Researcher: The target is the polymerase beta nucleotidyltransferase domain-containing protein from Parcubacteria group, possibly one domain of a longer chain: MTNPKYLDEIRRVVEKFDPARSNRYFLFGSAARKATFRDIDLGVMGNSQSRKKLSDLRDYFYDSRIPYKVDVVDFDEADSDFREHVIHDESLIWIR
The starting binder is a nanobody of 125 residues, numbered straight along the chain: QVQLVESGGGSVQAGGSLRLSCAASGNTSDIVFMGWFRQGPGKEREGVASIDVDFDSAYYTDSVKGRFTISQDNAKNTIYLQMNSLKPEDTAMYFCAGLALVEFYGGFYRVKRYWGRGTQVTVSS

Co-folded model of the target and the binder:
């Protein structure tokens, strides 16, 4: 499990980016399974904003206290089979 | 506890249509996604279509896109799969699934998935 301090920071960044919760956010991959890995995968789904909008989210994570790279993946533009596979993975962690 | 009950399966000729229904009952308030999976002979179970029940957003695999339509009736806690232009390769047991969120840390949720018992769809050439 990711350190609770980093979970709080992830939530803070998502809230700053999208206080209205107009999108869905979730952790997947190694971060969802208690990471021994260095990268955090964050999925965004629901209302695909312009690429410039998600670049702001990436910048917020870059400026955060999280010492790992946070890869922001736009699931509305992702391959359909990949998206269906990931969103049905039981290890997924949703952020509300 | 959530129970999912599928109906509407059957046998049709290629090119035909079927409509599947899945009614959810029990503690359904935490369900955020519902959808359809299928398992053909000798194959792994695969996702077919899903719907975000709050946003009413539908998602499809490439093999059914344009032929299948998922929809919902929120008042009845029921989803539907309209299956048009059916092909023999669509032959499978179709399962309804529901995805519920369970909080484990403030604002973070694990998923719990519920499955129906399945309904058979057979498409003959």
């Amino acid at each position: 499990m990711t350190n609770p301090k980093y979970l709080d920071e992830i939530r803070r960044v998502v809230e700053k980016f999208d206080p209205a919760r107009s999108n869905r956010y979730f952790l997947f991959g190694s971060a969802a399974r208690k990471a021994t890995f260095r990268d955090i995968d964050l999925g965004v789904m629901g209302n695909s904003q312009s690429r410039k909008k998600l670049s702001d989210l990436r910048d917020y994570f870059y400026d955060s206290r999280i010492p790992y790279k946070v890869d922001v993946v736009d699931f509305d533009e992702a391959d359909s089979d990949f998206r269906e596979h990931v969103i049905h993975d039981e290890s997924l962690i949703w952020i509300r | 506890q959530v129970q999912l009950v599928e109906s509407g399966g059957g046998s049709v000729q290629a090119g035909g249509s079927l409509r599947l229904s899945c009614a959810a009952s029990g503690n359904t308030s935490d369900i955020v996604f519902m959808g359809w999976f299928r398992q053909g002979p000798g194959k792994e179970r695969e996702g077919v279509a899903s719907i975000d029940v709050d946003f009413d957003s539908a998602y499809y695999t490439d093999s059914v896109k344009g032929r299948f339509t998922i929809s919902q009736d929120n008042a009845k806690n029921t989803i539907y799969l309209q299956m048009n232009s059916l092909k023999p390769e669509d032959t499978a047991m179709y399962f309804c699934a529901g995805l519920a969120l369970v909080e484990f840390y403030g604002g973070f949720y694990r998923v719990k998935r519920y499955w129906g018992r399945g309904t058979q769809v057979t498409v003959s050439s």
Where does it sit, and how much of this is measured?

Modeller: None of it is measured: the structures and the effects on binding are all computed. The modelled site mixes three surfaces. One is greasy, with target Leu7, Ile10, Ile93, Trp94 and Ile95. One is basic, with target Arg11, Arg21, Arg24 and Arg96. The third is more acidic, around target Glu84 and Glu90. The binder's long CDR3 covers much of the greasy part, while CDR2 places Asp52 and Asp54 against target Arg24.

Researcher: The first mutant combines Ser50 to Asn in CDR2 with Tyr109 to Leu and Arg113 to Glu in CDR3. Ser50 hydrogen-bonds target Glu84. Tyr109 packs on target Trp94 and Arg96 and pairs with Trp94 backbone to backbone. Arg113 packs on target His88 and bonds its backbone. Is this mutant worse at binding the target than the working design?

Modeller: Yes, it is predicted to be far worse, so the starting design remains the working design. The binder settles in a different pose: Asn50 meets target His85, Leu109 lies by target Asp71 and Val73, and Glu113 sits near target Asp79. Two like charges that close probably don't help, but the three replacements can't be separated.

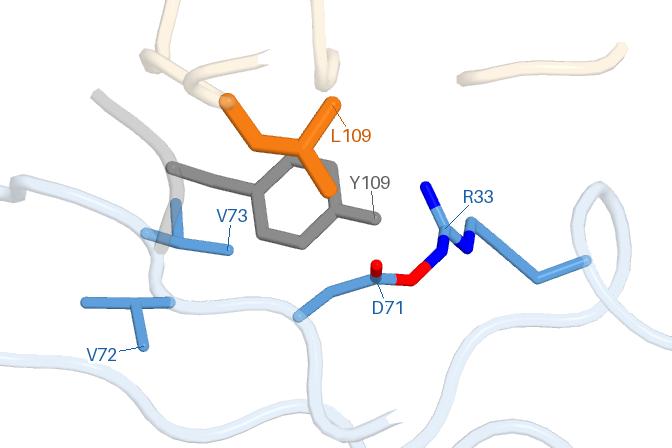
Close-up of Tyr109 to Leu, with the old side chain in gray, the new one in orange and target residues Arg33, Asp71, Val72 and Val73 in blue; the old binder is laid onto the new pose. Each close-up shows one of several predicted models, with close polar atoms joined by dashes; the text goes by what most predictions agree on, which may be fewer bonds.

Researcher: Next, Phe55 to Tyr alone, in CDR2. Phe55 packs on target Ser22, Asn23 and Arg24. Does this improve binding to the target?

Modeller: No, it's predicted to be roughly neutral, and the working design stays. Tyr55 still packs on target Arg24, and its side chain now hydrogen-bonds the backbone of target Arg21. Elsewhere, Tyr109 loses its packing on target Trp94. The new polar contact may simply offset what is lost.

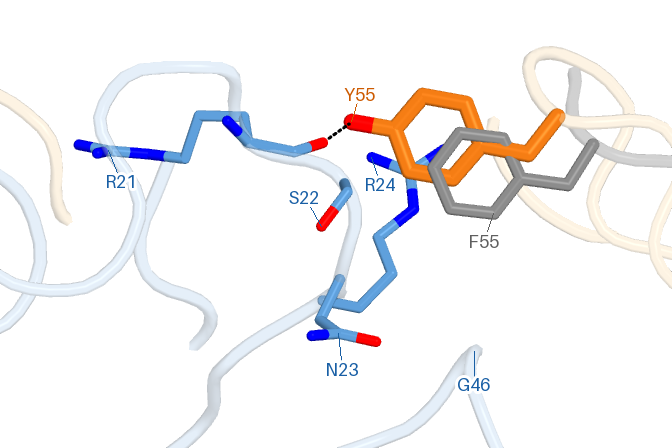
Close-up of Phe55 to Tyr beside target Arg21, Ser22, Asn23, Arg24 and Gly46.

Researcher: Now Ser50 to Thr, Phe104 to Gly and Tyr109 to Lys together. Ser50 bonds target Glu84, Phe104 packs on target Met1 and Ile93, and Tyr109 has the Trp94 and Arg96 contacts already described. Does this leave the binding affinity intact?

Modeller: No, affinity is predicted to drop, and the working design is unchanged. Thr50 keeps the bond to target Glu84, and Lys109 keeps the backbone pairing with target Trp94 but not the side-chain packing. Gly104 has no steady contact. Nearby, Leu101 and Tyr105 lose some packing too. Losing two aromatic side chains over a greasy surface is a likely cause, though the mutant doesn't say which matters more.

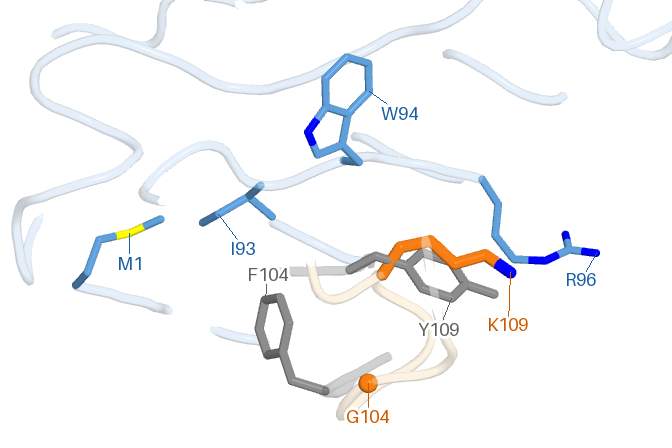
Close-up of Tyr109 to Lys and Phe104 to Gly, with target Met1, Ile93, Trp94 and Arg96.

Researcher: Back to position 55, with Phe55 to Glu alone. The Phe packs on target Ser22, Asn23 and Arg24, and an acid might like that arginine. Is this mutant predicted to bind the target more strongly?

Modeller: No, it appears to bind far more weakly in the predictions, and the working design stands. The model offers no pose worth trusting, so there are no new contacts to read. A nearby arginine evidently doesn't make up for the lost aromatic ring, but that is an inference.

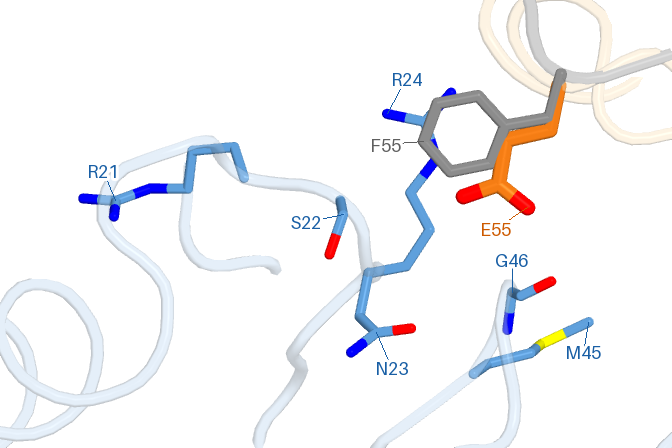
Close-up of Phe55 to Glu, laid onto the earlier design's pose, near target Arg21, Ser22, Asn23, Arg24, Met45 and Gly46.

Researcher: A triple: Ser57 to Thr in CDR2, with Gly107 to Pro and Arg113 to Trp in CDR3. Ser57 has no steady contact, Gly107 pairs with target Arg96 through the backbone, and Arg113 packs on target His88 and bonds its backbone. How would you describe the impact on binding?

Modeller: Negligible, most likely, going by the predictions; the working design is kept. Thr57 only grazes target Asn47. Pro107 keeps the backbone pairing and adds packing on target Arg11. Trp113 still packs on target His88, and its side chain bonds the backbone of target Ile87. Against that, Gly106 loses its hydrogen bond to target Arg11. Gains and losses may cancel.

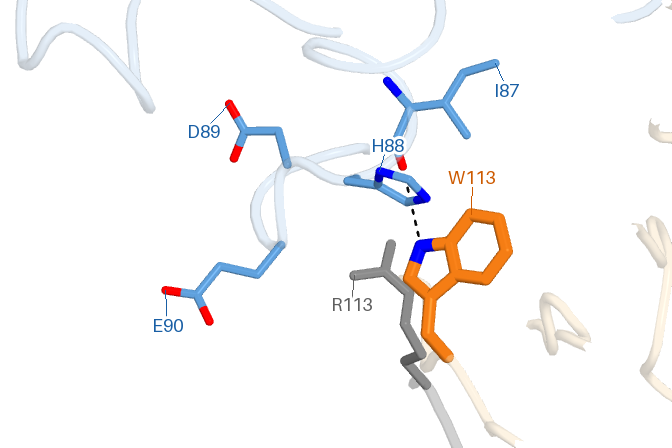
Close-up of Arg113 to Trp, with target Ile87, His88, Asp89 and Glu90.

Researcher: Arg110 to Trp, on its own in CDR3. Arg110 makes only glancing contact with target Met1 and Leu92. Is this mutant worse at binding the target than the working design?

Modeller: No, it is predicted to be better, and it becomes the working design. Trp110 packs firmly on target Met1 and Ile93. A large aromatic side chain probably suits this greasy patch better than a charged one that hardly engages it.

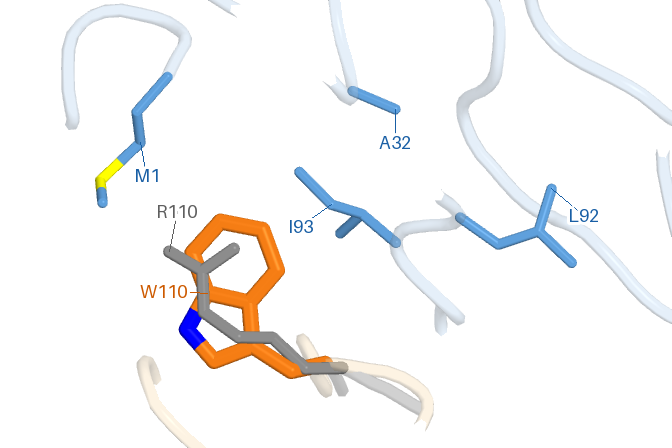
Close-up of Arg110 to Trp, with target Met1, Ala32, Leu92 and Ile93.

Researcher: With Trp110 in place, consider Tyr59 to Val in CDR2. Tyr59 packs on target Met45 and Arg83 and hydrogen-bonds target Asp76. Does the replacement improve binding?

Modeller: No, it is predicted to make binding worse, so the working design keeps Tyr59. Val59 packs on target Ser80, Arg83 and Glu84, and Phe33 picks up contacts with target Arg24 and Ile87. Valine, however, has no hydroxyl, so the bond to target Asp76 is gone, which probably contributes.

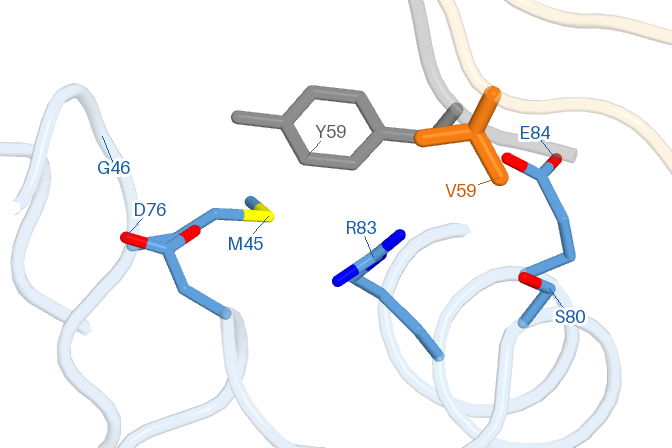
Close-up of Tyr59 to Val, with target Met45, Gly46, Asp76, Ser80, Arg83 and Glu84.

Researcher: Then Val32 to Ile and Phe33 to Ile in CDR1, with Tyr105 to Ser in CDR3. Val32 packs on target Trp94, and Phe33 on target Met45 and Trp94. Tyr105 packs on target Pro4, Leu7 and Asp8 and hydrogen-bonds Asp8. Does binding affinity stay intact?

Modeller: No, predicted affinity drops by a large margin, and the working design is retained. Ile32 actually gains packing on target Arg24, but Ile33 loses target Met45 and Ser105 touches nothing steadily. The small serine leaves the Pro4, Leu7 and Asp8 surface uncovered, a plausible cause, though Phe33 changes as well.

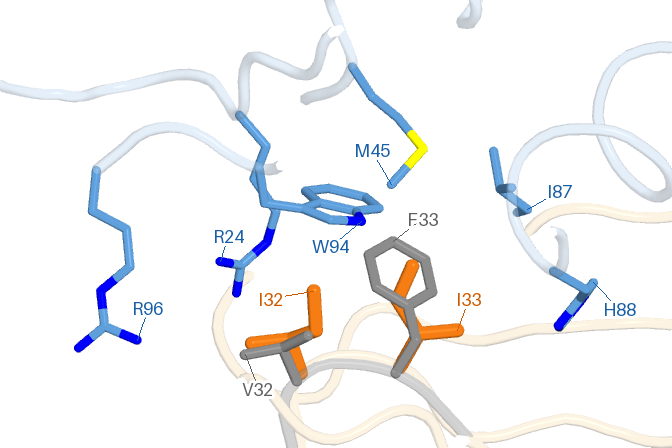
Close-up of Phe33 to Ile and Val32 to Ile, with target Arg24, Met45, Ile87, His88, Trp94 and Arg96.

Researcher: Another CDR3 triple: Gly107 to Asp, Val111 to Gly and Arg113 to Trp. Gly107 pairs with the target Arg96 backbone and Val111 packs on target Leu92. Arg113 packs on target His88 and bonds the backbones of target Ile87, His88 and Glu90. Is this mutant predicted to bind more strongly?

Modeller: Yes, it appears to bind more strongly in the predictions, and all three replacements carry forward. Asp107 keeps the pairing and packs on target Arg11. Gly111 merely brushes the target. Trp113 packs on target His88, with hydrogen bonds to target Ile87 and Glu90. In CDR1, Asp30 gains a salt bridge with target Arg96. An added acid among arginines is a reasonable partial explanation, but the credit can't be divided.

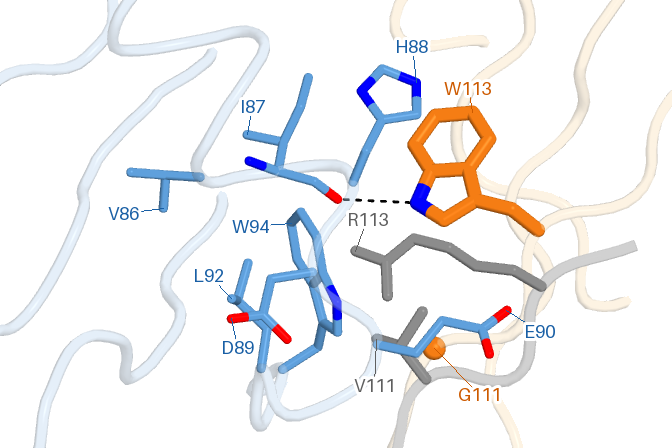
Close-up of Arg113 to Trp and Val111 to Gly, with target Val86, Ile87, His88, Asp89, Glu90, Leu92 and Trp94.

Researcher: On that background, Val32 to Ile, Ser57 to Gly and Ala100 to Val. Val32 packs on target Arg24, Ser57 packs on target Gly46 and bonds its backbone, and Ala100 has no steady contact. How would you describe the impact on binding?

Modeller: Positive, most likely, by prediction, and this mutant becomes the working design. Ile32 now packs on target Arg24, Trp94 and Arg96. Gly57 only skims target Gln49, and Val100 still touches nothing steadily. Trp110 also gains packing on target Ser91. The larger Ile32 may cover more surface, but the three replacements arrive together.

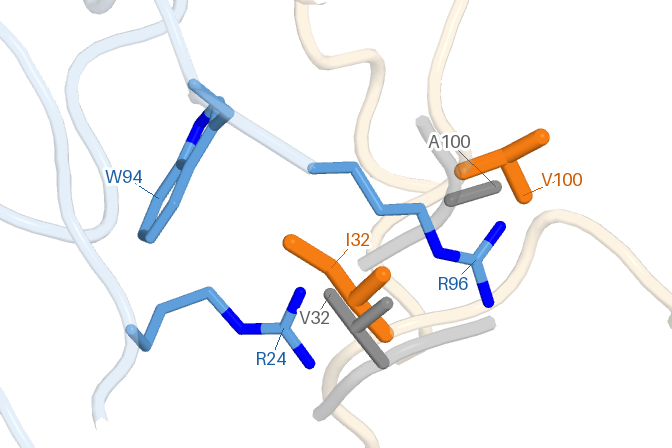
Close-up of Val32 to Ile and Ala100 to Val, with target Arg24, Trp94 and Arg96.

Researcher: Position 105 again, now Tyr105 to Ile alone. The tyrosine packs on target Pro4, Leu7 and Asp8 and hydrogen-bonds Asp8. Is the mutant worse at binding the target?

Modeller: Yes, it is predicted to be worse, and Tyr105 stays in the working design. Ile105 just grazes target Leu7, and neighbouring Phe104 loses its own packing there. Isoleucine is greasy but can't hydrogen-bond target Asp8 through its side chain, which likely matters.

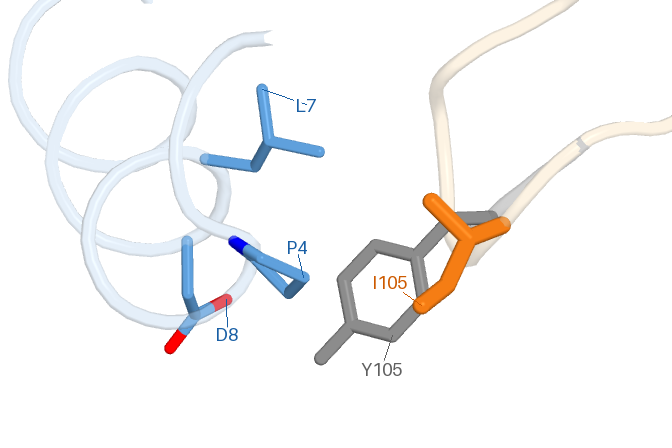
Close-up of Tyr105 to Ile, with target Pro4, Leu7 and Asp8.

Researcher: Ser29 to Val and Asp30 to Pro in CDR1, plus Asp107 to Thr. Ser29 hydrogen-bonds target Arg96 through its backbone, and Asp30 forms a salt bridge with the same arginine. Asp107 packs on target Arg11, salt-bridges target Arg21 and pairs with the Arg96 backbone. Does this improve binding?

Modeller: No, it is predicted to make binding far worse, so nothing is carried forward. Val29 and Pro30 have no steady contact. Thr107 keeps the packing on target Arg11 and the backbone pairing, but not the salt bridge. Removing two acids that face arginines is a likely part of the loss.

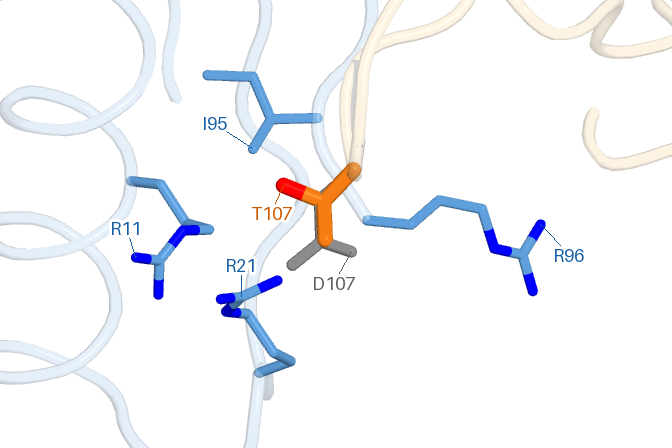
Close-up of Asp107 to Thr, with target Arg11, Arg21, Ile95 and Arg96.

Researcher: Phe33 to Ile, Gly111 to Asp and Trp113 to Ile. Phe33 packs on target Met45 and Trp94, and Gly111 brushes target Glu90, Leu92 and Trp94. Trp113 packs on target His88 and bonds target Ile87 and Glu90. Is binding affinity left intact?

Modeller: No, predicted affinity falls sharply, and the working design holds. Ile33 keeps only target Met45, while Ile113 has no steady contact at all. Asp111 does pack on target Leu92 and Trp94. The loss of two aromatic side chains probably outweighs that, with their shares unknown.

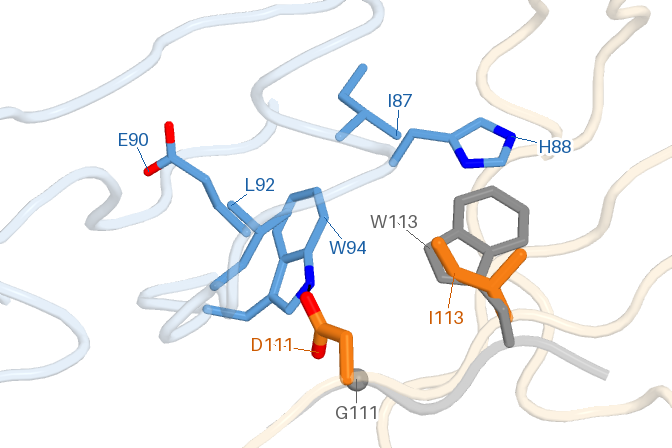
Close-up of Trp113 to Ile and Gly111 to Asp, with target Ile87, His88, Glu90, Leu92 and Trp94.

Researcher: Asp54 to Trp in CDR2, with Leu101 to Asp and Phe104 to Trp in CDR3. Asp54 salt-bridges target Arg24 and Arg96, Leu101 packs on target Trp94 and Arg96, and Phe104 packs on target Leu7 and Ile93. Is this mutant predicted to bind more strongly?

Modeller: No, it appears to bind far more weakly in the predictions, and the working design stays. No reliable pose emerges, so contacts can't explain the result. Giving up an acid that faces two arginines is one plausible cost among three replacements.

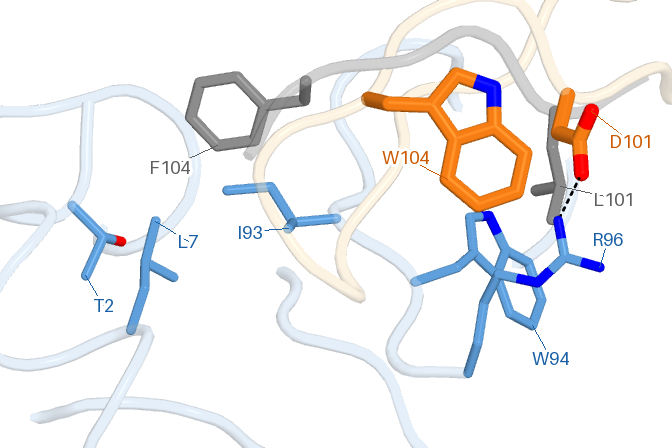
Close-up of Phe104 to Trp and Leu101 to Asp, with target Thr2, Leu7, Ile93, Trp94 and Arg96.

Researcher: Asp107 to Asn alone. The aspartate packs on target Arg11, salt-bridges target Arg21 and pairs with the target Arg96 backbone. What is the impact on binding?

Modeller: Negligible, most likely, as predicted, and the working design keeps Asp107. Asn107 retains the packing and the pairing. It loses the salt bridge, but its side chain gains a hydrogen bond to the backbone of target Arg96, which may compensate.

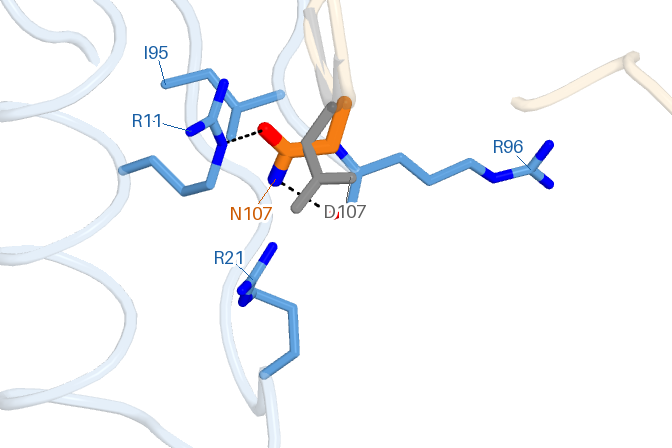
Close-up of Asp107 to Asn, with target Arg11, Arg21, Ile95 and Arg96.

Researcher: Ile32 to Asp, Asp107 to Tyr and Phe108 to Val. Ile32 packs on target Arg24, Trp94 and Arg96. Asp107 has the contacts just described, and Phe108 packs on target Leu7, Ile10, Arg11, Ile93 and Ile95. Is this mutant worse than the working design?

Modeller: Yes, it is predicted to be far worse, and the working design is untouched. Asp32 does salt-bridge target Arg24 and Arg96, but Asp30 loses its own bridge to Arg96. Tyr107 keeps the packing and pairing without the bridge to target Arg21. Val108 reaches only target Leu7 and Ile93. The smaller valine probably covers too little greasy surface, though it isn't tested alone.

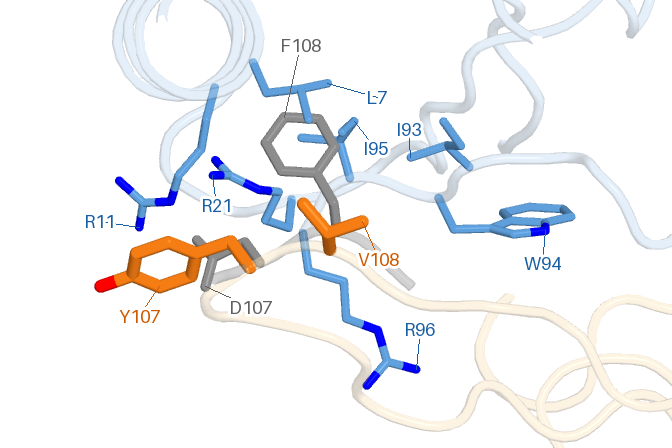
Close-up of Phe108 to Val and Asp107 to Tyr, with target Leu7, Arg11, Arg21, Ile93, Trp94, Ile95 and Arg96.

Researcher: Ile32 to Gln isolates position 32, where the isoleucine packs on target Arg24, Trp94 and Arg96. Does it improve binding?

Modeller: No, it is predicted to make binding far worse, so Ile32 remains. Gln32 hydrogen-bonds and packs on target Arg24 but no longer packs on target Trp94 or Arg96. The salt bridge from Asp107 to target Arg21 disappears too. A polar side chain is probably a poor match for target Trp94.

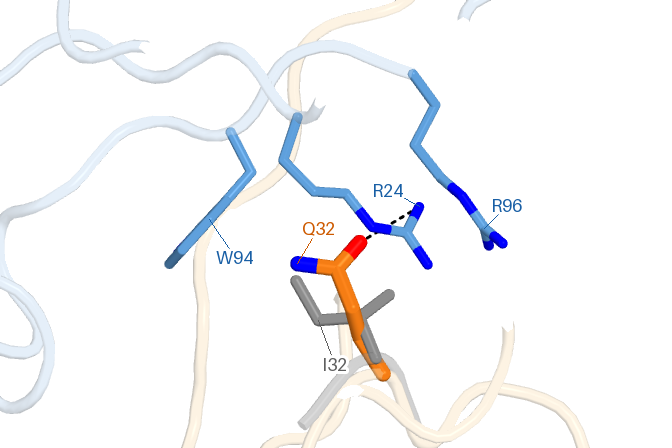
Close-up of Ile32 to Gln, with target Arg24, Trp94 and Arg96.

Researcher: Ser50 to Gly, Phe55 to Gly and Phe104 to Gln. Ser50 now only grazes target Ile87, Phe55 packs on target Asn23 and Arg24, and Phe104 on target Leu7 and Ile93. Does affinity survive intact?

Modeller: No, predicted affinity drops heavily, and the working design is kept. Again there is no dependable pose to read. Two aromatic side chains disappear at once, which is the likeliest cause, but neither is isolated here.

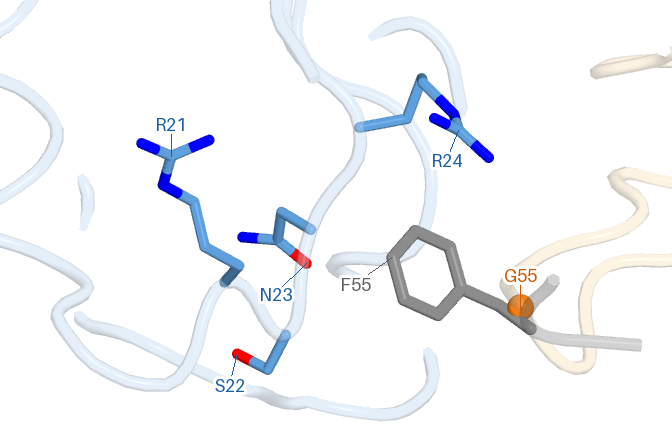
Close-up of Phe55 to Gly, laid onto the earlier design's pose, with target Arg21, Ser22, Asn23 and Arg24.

Researcher: Lys112 to Leu, in CDR3. The lysine only skims target Glu90. Is this mutant predicted to bind more strongly?

Modeller: No, it appears to bind more weakly in the predictions, and the working design doesn't change. Leu112 skims target Glu90 in the same way, so the contacts hardly explain the drop. Losing a positive charge near an acid may contribute.

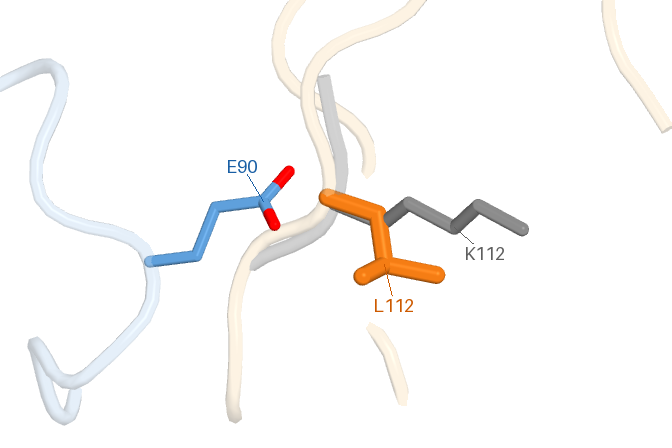
Close-up of Lys112 to Leu, with target Glu90.

Researcher: Which design is the overall best, then?

Modeller: The mutant that brings in Ile32, Gly57 and Val100, on top of Trp110, Asp107, Gly111 and Trp113. It is predicted to bind far better than the start, with a confidently modelled interface: QVQLVESGGGSVQAGGSLRLSCAASGNTSDIIFMGWFRQGPGKEREGVASIDVDFDGAYYTDSVKGRFTISQDNAKNTIYLQMNSLKPEDTAMYFCAGLVLVEFYGDFYWGKWYWGRGTQVTVSS

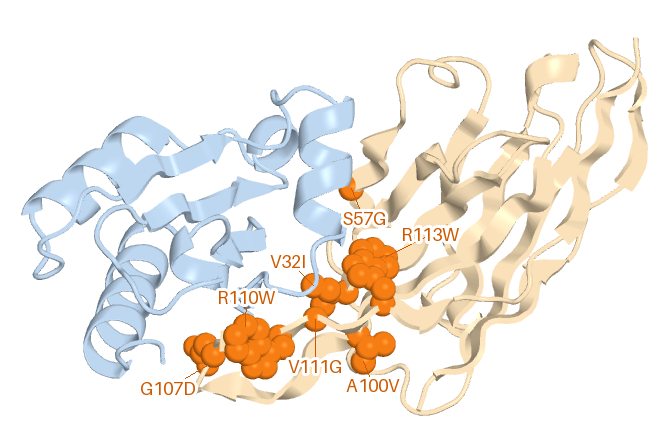
The whole final complex, with the target in pale blue, the binder in pale orange and the side chains that differ from the start as orange spheres.

Researcher: What does this target want from a binder?

Modeller: The predictions favor greasy and aromatic side chains over the target's hydrophobic surface, ringed by acids that meet its arginines. The clearest lessons come from single replacements. Position 32 wants a greasy side chain against target Trp94; glutamine there is costly. Position 55 takes Phe or Tyr equally well, but not Glu. Positions 59 and 105 want Tyr, which both packs and hydrogen-bonds target Asp76 or Asp8. Position 110 favors Trp over Arg, and position 112 favors Lys over Leu, for reasons the contacts leave unclear.

Other lessons are less certain, because the replacements came in groups. Phe at 33, 104 and 108 seems worth keeping, since every mutant that changes one of them is predicted to lose. Trp113 appears in one neutral and one improved combination, so it is at least tolerated. Acids at 30 and 54 look useful opposite target Arg24 and Arg96. At 107, Asp and Asn come out about equal, so a polar side chain that keeps the backbone pairing seems enough.

What to avoid is trading greasy contact for charge: Asp32 gains salt bridges, yet its mutant still fares far worse in the predictions. An acid at 113 is also risky, as it ends up beside target Asp79 in a shifted pose.